Scientist: The target is a DUF6933 domain-containing protein from the Terrabacteria group: MILRCTAKMLTLLGVRATALADAPPSGDDWYLNLLWIDRRKCLLLTHADTLFPVFVADVRKADLRPIGPYVVSLVEEHLRSEDLALDTLGRLDPGGVRLAKTASRSILGVTNETAFHARYRIEAMGGIDRSGAVLLNRFLRQTLHNRGGAYVTPLDLVAQRLRFE

The starting design is an 82-residue minibinder: MSKKEKLKKKLMRYFKNVFRFYKEDPAYGESTDITPEEVYEIFTSNFPAFIKQIAKVFNMSEEEVKEIIKEAFEEFKEELEK

Computed backbone of the complex, before any changes:
């Protein structure tokens, strides 16, 4: 797994962007973004090919060490919650996670769109302490994005990927 | 705060976040400066889907959402000029 971290995320991890080796973009890359909501650290993961989001509220810096096993465990949990095989969105190896720089304007745009909807949905649910992770993430996975002139949700893209296996 | 004012505030944050990503994120390479107009161009590539989702989530018409987006973008531009 290549974990492509935003600048704020690298700062939180104590990693300099210049210390990261270049990695070719892959459809199974995951983008990791840091959000602050209701004064809490939150993480947003986005799968590059399917735009599949994993939103996690109220993370602690200690939970991020080591980041690789933590992210793999989260993705596995959320694939199970959608009744998906653990390899649906690429190989998940806790010891095989590499950090890299972000490499796609398009995916960063999607990440910002998903974050916008997450902030709104959390407010509508009564704040971060009242936001159920399953319902919030299901909502985000049904958000429309423009992909090549078509309007698709992350769940649509997952379904398309499953048809071509 | 009205539904319109809540949406405009969230859109202002959204525009500021994209502007910041352009200046700070390594994916944009050595390009360090972006104009407000360039920020708007990046958004318009995704606006049709974004507008539909906002309209659904905020229970507004797409035309009302488009108007609020324009207002929020003009306010964003004014803040950058300060």
């Amino acid at each position: 797994m290549i974990l492509r971290c935003t600048a704020k995320m690298l700062t939180l991890l104590g990693v300099r962007a210049t210390a990261l080796a270049d990695a070719p973009p892959s459809g199974d890359d995951w983008y990791l973004n840091l959000l602050w909501i209701d004064r809490r650290k939150c993480l947003l993961l986005t799968h590059a090919d399917t735009l599949f989001p994993v939103f996690v509220a109220d993370v602690r810096k200690a939970d991020l060490r080591p980041i690789g096993p933590y992210v793999v465990s989260l993705v596995e949990e959320h694939l199970r919650s959608e009744d998906l095989a653990l390899d649906t969105l690429g190989r998940l190896d806790p010891g095989g996670v590499r950090l890299a720089k972000t490499a796609s304007r398009s995916i960063l745009g999607v990440t910002n769109e998903t974050a916008f909807h997450a902030r709104y949905r959390i407010e509508a649910m009564g704040g971060i302490d009242r936001s159920g992770a399953v319902l919030l993430n299901r909502f985000l996975r049904q958000t429309l994005h423009n992909r090549g002139g078509a309007y698709v949700t992350p769940l649509d893209l997952v379904a398309q990927r499953l048809r071509f296996e | 705060m009205s539904k319109k004012e809540k949406l405009k505030k969230k859109l202002m944050r959204y525009f500021k976040n994209v502007f910041r990503f352009y200046k700070e994120d390594p994916a944009y390479g050595e390009s360090t400066d972006i104009t407000p107009e360039e920020v708007y161009e990046i958004f318009t590539s995704n606006f049709p889907a974004f507008i539909k989702q906002i309209a659904k989530v905020f229970n507004m018409s797409e035309e009302e959402v488009k108007e609020i987006i324009k207002e929020a973008f003009e306010e964003f531009k004014e803040e950058l000029e300060k």

Where do they meet?

Colleague: The binder's first two helices lie against a target helix carrying Asn112, Glu113, Phe116 and Tyr120. The first also reaches the target's Lys8, and the second its loop around Leu144 and nearby Tyr151. All structures and binding effects here are computed, not measured.

Scientist: Take the starting design as the baseline. What happens on mutating the binder's alanine 49 to glutamine?

Colleague: That variant is predicted to bind worse. Ala49, in the second helix, nestles among the target's Leu144, His145, Asn146 and Tyr151. With glutamine there is no reliable pose, perhaps because the longer side chain lacks room.

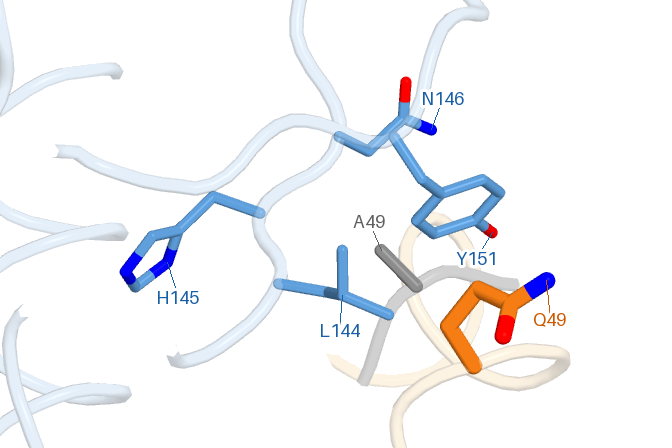
Alanine 49 to glutamine beside target Leu144, His145, Asn146 and Tyr151, with the old side chain gray, the new orange and target residues blue. These views use one predicted model apiece and draw its polar contacts as dashes; the text counts only contacts that most of the models share.

Scientist: And arginine 13 to tyrosine, in the first helix?

Colleague: Predicted binding is worse. Arg13 rests against the target's Arg119 despite their like charges. Tyrosine removes that repulsion, yet the binder's placement becomes uncertain, so the contacts offer no explanation.

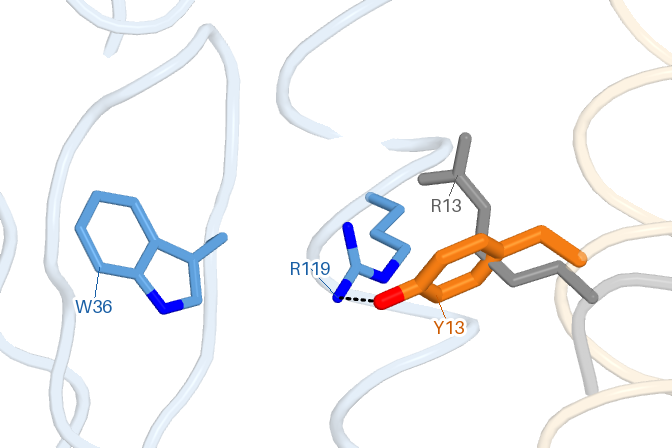
Arginine 13 to tyrosine, with target Trp36 and Arg119.

Scientist: What about lysine 10 to arginine, phenylalanine 50 to leucine and valine 57 to threonine together?

Colleague: The combination is predicted to bind worse, with no dependable pose. Originally, Lys10 forms a salt bridge with target Glu123, Phe50 meets target Phe116 and His117, and Val57 meets target Tyr120 and Phe139. Reduced hydrophobic contact may matter, but no single mutation can be blamed.

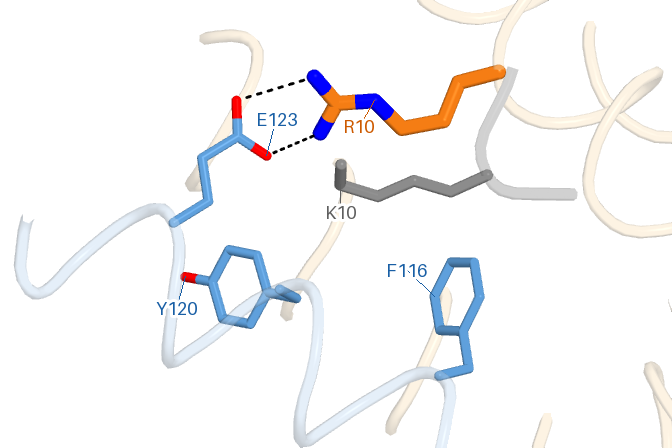
Lysine 10 to arginine, with target Phe116, Tyr120 and Glu123.

Scientist: Leucine 11 to phenylalanine?

Colleague: It is predicted to bind worse. Leu11 leans from the first helix onto the target's Phe116. A rigid ring may fit poorly there, though the modelled complex is too uncertain to tell.

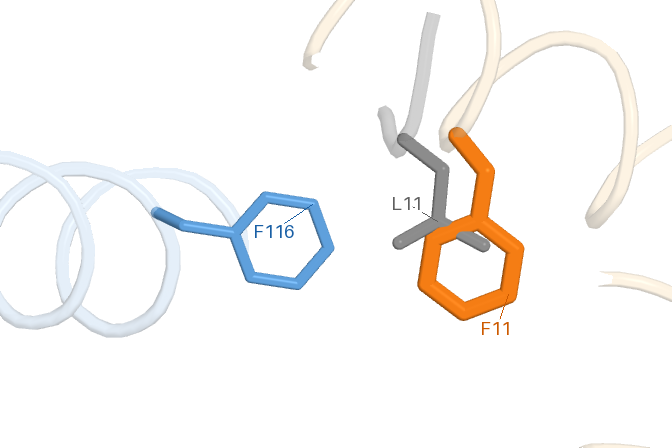
Leucine 11 to phenylalanine, with target Phe116.

Scientist: How does glutamate 24 to histidine fare?

Colleague: Worse, by prediction. Glu24, at the end of the first helix, only grazes the target's Ala7. Such a faint contact doesn't explain why the histidine variant has no trustworthy pose.

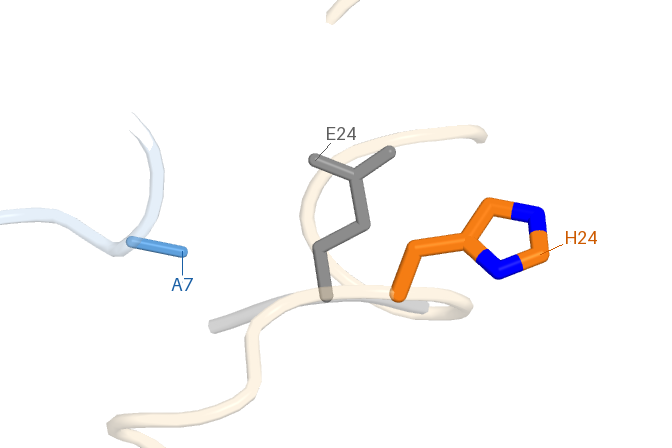
Glutamate 24 to histidine near target Ala7, with the variant laid onto the earlier design's pose.

Scientist: What about phenylalanine 21 to aspartate?

Colleague: This one is predicted to bind better and becomes the baseline. Phe21, in the first helix, lies against the target's Thr6 and Asn112. Aspartate instead forms a salt bridge with target Lys8 and a hydrogen bond to Asn112, suggesting that this polar patch prefers a charged partner. The binder's Arg20 also loses contact with Lys8, and its Val57 loses some contacts.

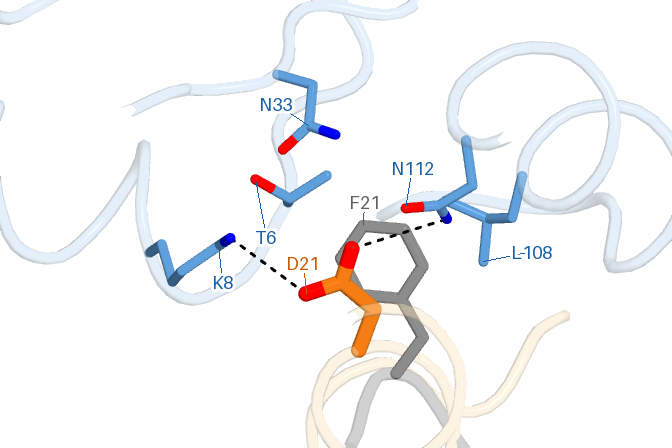
Phenylalanine 21 to aspartate, with target Thr6, Lys8, Asn33, Leu108 and Asn112.

Scientist: And tyrosine 40 to aspartate, in the second helix?

Colleague: It is predicted to bind better, so it carries forward. Neither side chain touches the target consistently, so the effect seems indirect. Elsewhere, the binder's Pro26 gains contact with target Ala7 and Lys101, and its Ser45 backbone bonds to target Asn146, while its Ala49 leaves target Leu144.

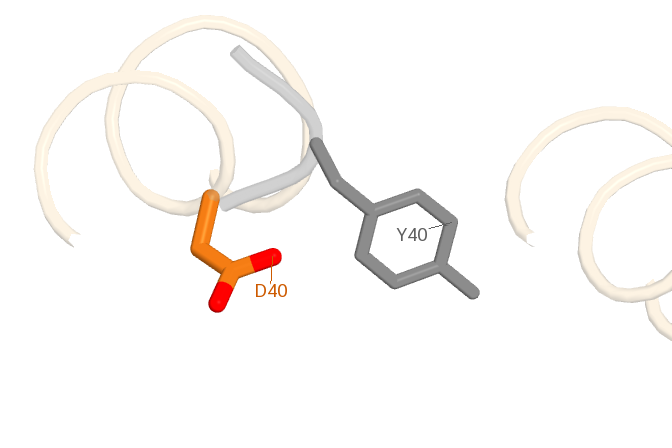
Tyrosine 40 to aspartate, with the old binder laid onto the new pose and no target residue close enough to draw.

Scientist: Valine 57 to alanine?

Colleague: Predicted binding is about the same, and valine stays. In this comparison Val57 touches the target's Tyr120 and Phe139, with a backbone hydrogen bond to Tyr120. Alanine retains only the packing against Tyr120, which apparently suffices.

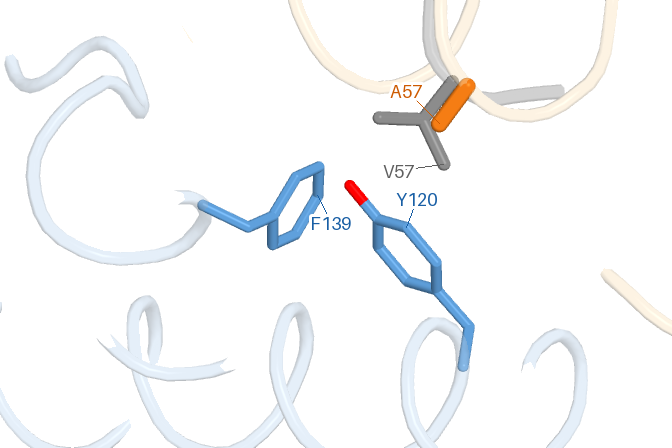
Valine 57 to alanine, with target Tyr120 and Phe139.

Scientist: What does glutamate 24 to methionine do?

Colleague: The variant is predicted to bind worse. Methionine removes the charge but skims the target's Ala7 just as glutamate does, leaving the cause unclear.

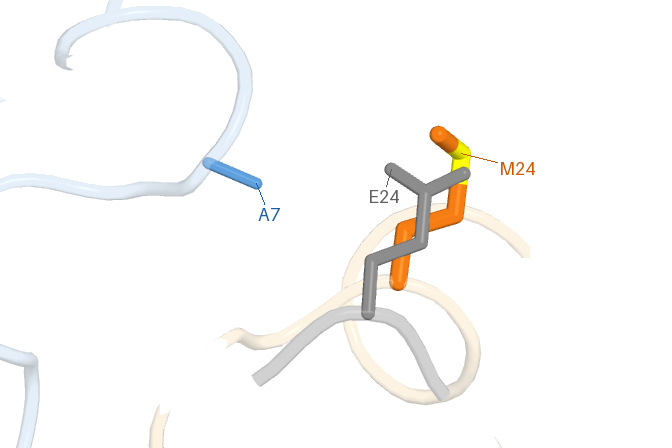
Glutamate 24 to methionine, with target Ala7.

Scientist: And glutamate 24 to alanine?

Colleague: Again, worse binding is predicted. The marginal contact with target Ala7 persists, though the binder's Pro26 loses its own contact there. With histidine, methionine and alanine all falling short, bulk alone seems an unlikely cause.

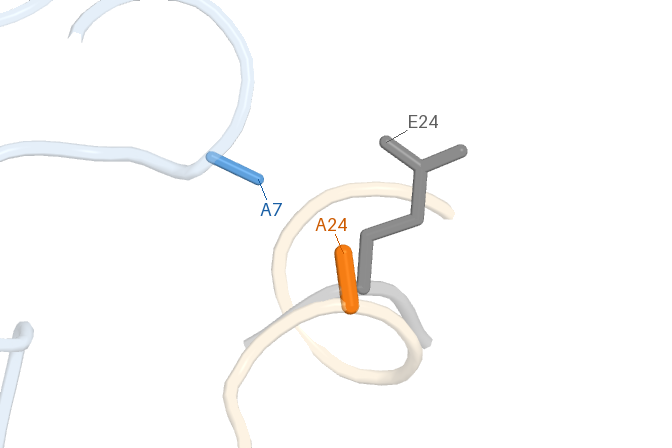
Glutamate 24 to alanine, with target Ala7.

Scientist: How about lysine 10 to leucine?

Colleague: That is predicted to bind better, giving a new baseline. Lys10 touches the target's Phe116 and pairs with its Glu123. Leucine lies against target Phe116, Arg119 and Tyr120, while the binder's Lys6 takes over the salt bridge. The first helix plausibly gains hydrophobic contact without sacrificing the charge pair, although the binder's Asp25 and Pro26 lose contacts.

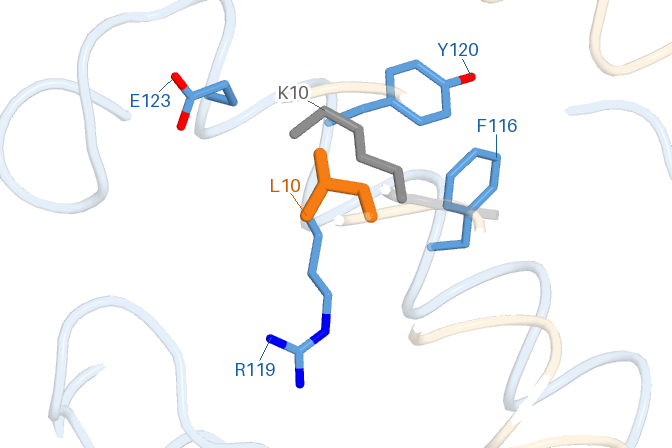
Lysine 10 to leucine, with target Phe116, Arg119, Tyr120 and Glu123.

Scientist: Proline 48 to asparagine, in the second helix?

Colleague: The prediction is for worse binding. Asparagine meets the target's Tyr151 more fully than proline, but the binder's Ser45 loses its backbone hydrogen bond to that tyrosine, and its Ile54 leaves target Tyr120. Proline's rigidity may help position this helix.

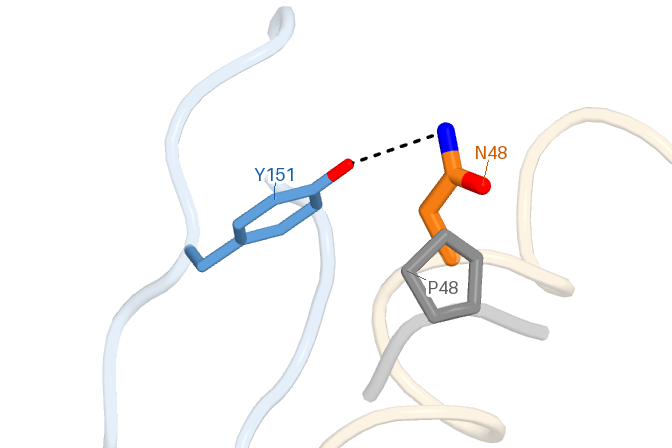
Proline 48 to asparagine, with target Tyr151.

Scientist: Suppose we combine lysine 6 to leucine, valine 18 to leucine and phenylalanine 58 to methionine?

Colleague: Predicted binding hardly changes, and the baseline stands. Leu6 gives up the salt bridge to target Glu123 but reaches target Tyr120. Leu18 touches target Asn112 as valine does, and Met58 keeps Tyr120 while leaving Glu123. Gains and losses may cancel.

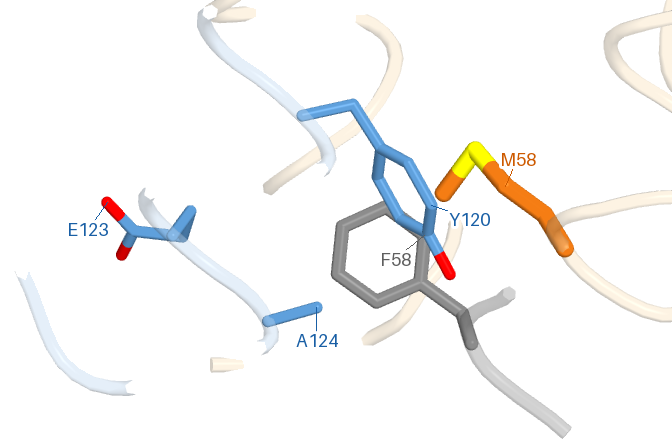
Phenylalanine 58 to methionine, with target Tyr120, Glu123 and Ala124.

Scientist: And valine 18 to leucine with proline 26 to phenylalanine and proline 48 to asparagine?

Colleague: Together they are predicted to bind worse. Leu18 still meets target Asn112, but in the binder's loop Phe26 loses proline's light touch on target Thr102. Asn48 meets target Tyr151, and the binder's Ser45 again loses its bond there. Asn48 is a suspect, being unfavorable alone, but the others may contribute.

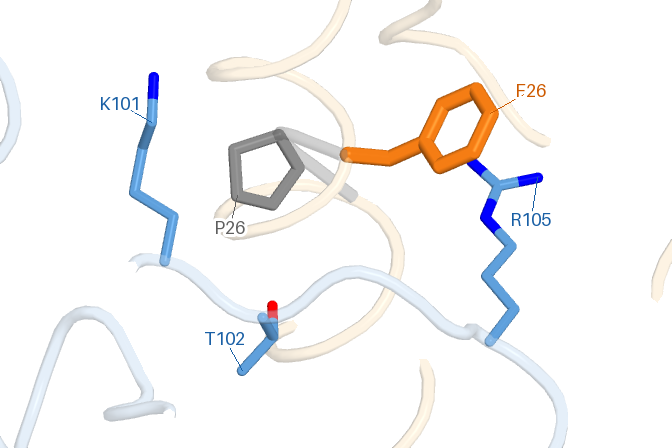
Proline 26 to phenylalanine, with target Lys101, Thr102 and Arg105.

Scientist: What about valine 18 to leucine, lysine 23 to aspartate and glutamate 24 to aspartate?

Colleague: This variant is predicted to bind far worse. Contact between position 18 and target Asn112 thins, Asp23 newly brushes target Lys8 and Leu34, and position 24 has no stable contact before or after. Aspartate favors helices less than lysine or glutamate, so the first helix's end might suffer, but the contacts don't account for so large a drop.

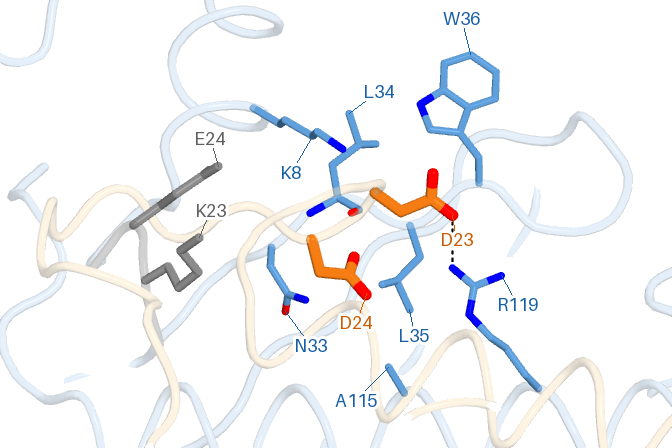
Lysine 23 to aspartate and glutamate 24 to aspartate near target Lys8, Asn33 and Leu34, with the old binder laid onto the new pose.

Scientist: Tyrosine 22 to leucine, alanine 27 to glycine and threonine 32 to isoleucine?

Colleague: They leave predicted binding about level and are not kept. Leu22 still touches the target's Arg105 but lacks the hydrogen bond seen with tyrosine. In the loop, Gly27 loses alanine's contact with target Ala103, while Ile32 meets Arg105 more fully than threonine, possibly compensating.

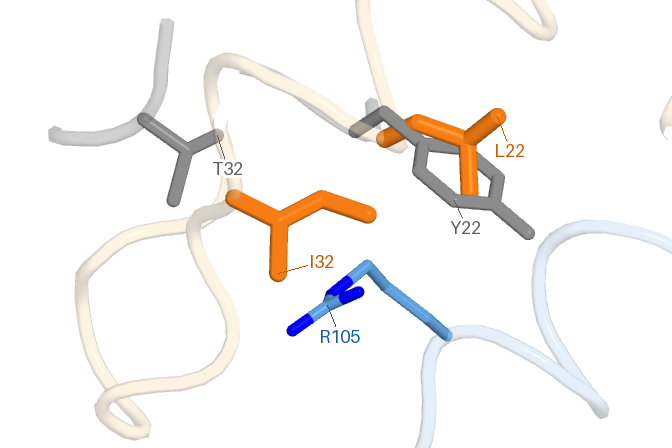
Tyrosine 22 to leucine and threonine 32 to isoleucine, with target Arg105.

Scientist: How do asparagine 17 to aspartate, arginine 20 to glutamine and phenylalanine 58 to methionine fare?

Colleague: Better binding is predicted, and all three join the baseline. Asp17, like asparagine, just grazes target Asn112. Gln20 removes a positive charge near target Lys8, and Met58 keeps target Tyr120 while leaving Glu123. Reduced repulsion is a plausible reason, but the individual effects aren't separated.

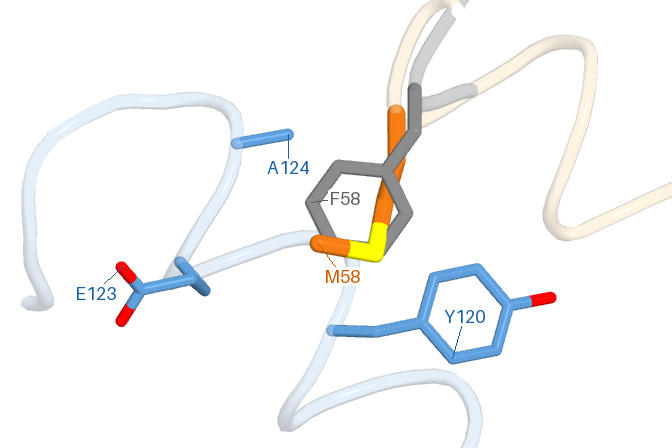
Phenylalanine 58 to methionine, with target Tyr120, Glu123 and Ala124.

Scientist: And glutamate 24 to aspartate, serine 45 to leucine and proline 48 to asparagine?

Colleague: That set is predicted to bind worse. Asp24 loses glutamate's faint contact with target Lys8. Leu45 preserves the backbone bond to target Tyr151, but Asn48 touches that ring less than proline does. Since the bond survives, its loss cannot explain every Asn48 variant, and the cause here remains open.

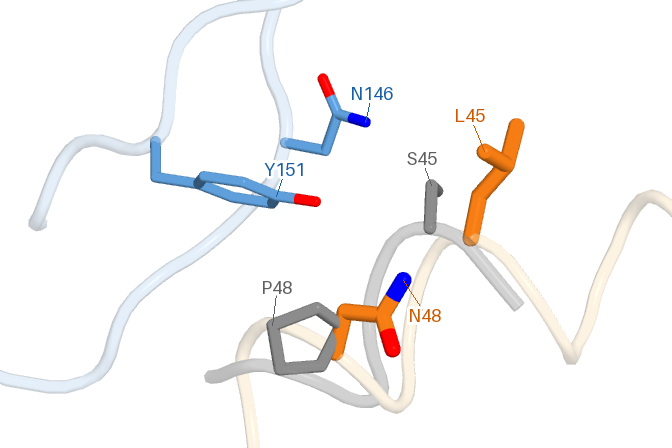
Serine 45 to leucine and proline 48 to asparagine, with target Asn146 and Tyr151.

Scientist: Which design is best overall?

Colleague: The one carrying Leu10, Asp17, Gln20, Asp21, Asp40 and Met58. It is predicted to bind far better than the start, with a confidently modelled interface: MSKKEKLKKLLMRYFKDVFQDYKEDPAYGESTDITPEEVDEIFTSNFPAFIKQIAKVMNMSEEEVKEIIKEAFEEFKEELEK

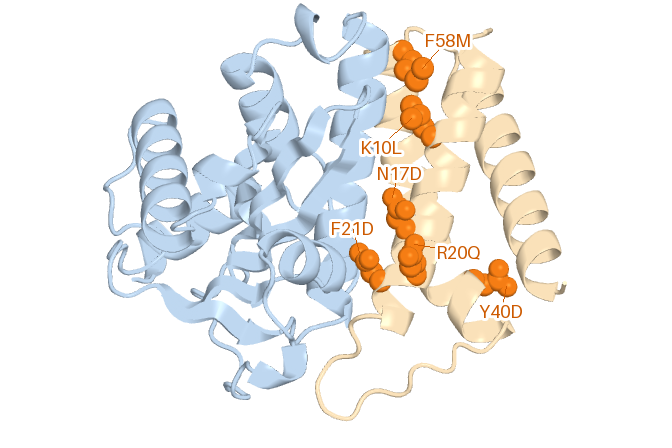
The final complex, with the target pale blue, the binder pale orange and side chains that differ from the start as orange spheres.

Scientist: So what does this target want from a binder?

Colleague: The predictions favor hydrophobic cover over the target's Phe116 and Tyr120, supplied by the binder's Leu10, Leu11, Tyr14, Phe50, Ile54, Val57 and Met58, with alanine tolerated at 57. Around that core they favor polar partners: binder Asp21 for target Asn112 near Lys8, binder Asn46 for target Glu113, and binder Lys6 for target Glu123. By the target's Tyr151, they favor the binder's small Ala49 and rigid Pro48.

They also favor the binder's Asp40 and Glu24, for reasons the contacts don't reveal, and more tentatively a neutral residue at 20. They count against aromatic replacements at binder positions 11 and 13, glutamine at 49, asparagine at 48 and, most strongly, aspartates at 23 and 24 combined with leucine at 18.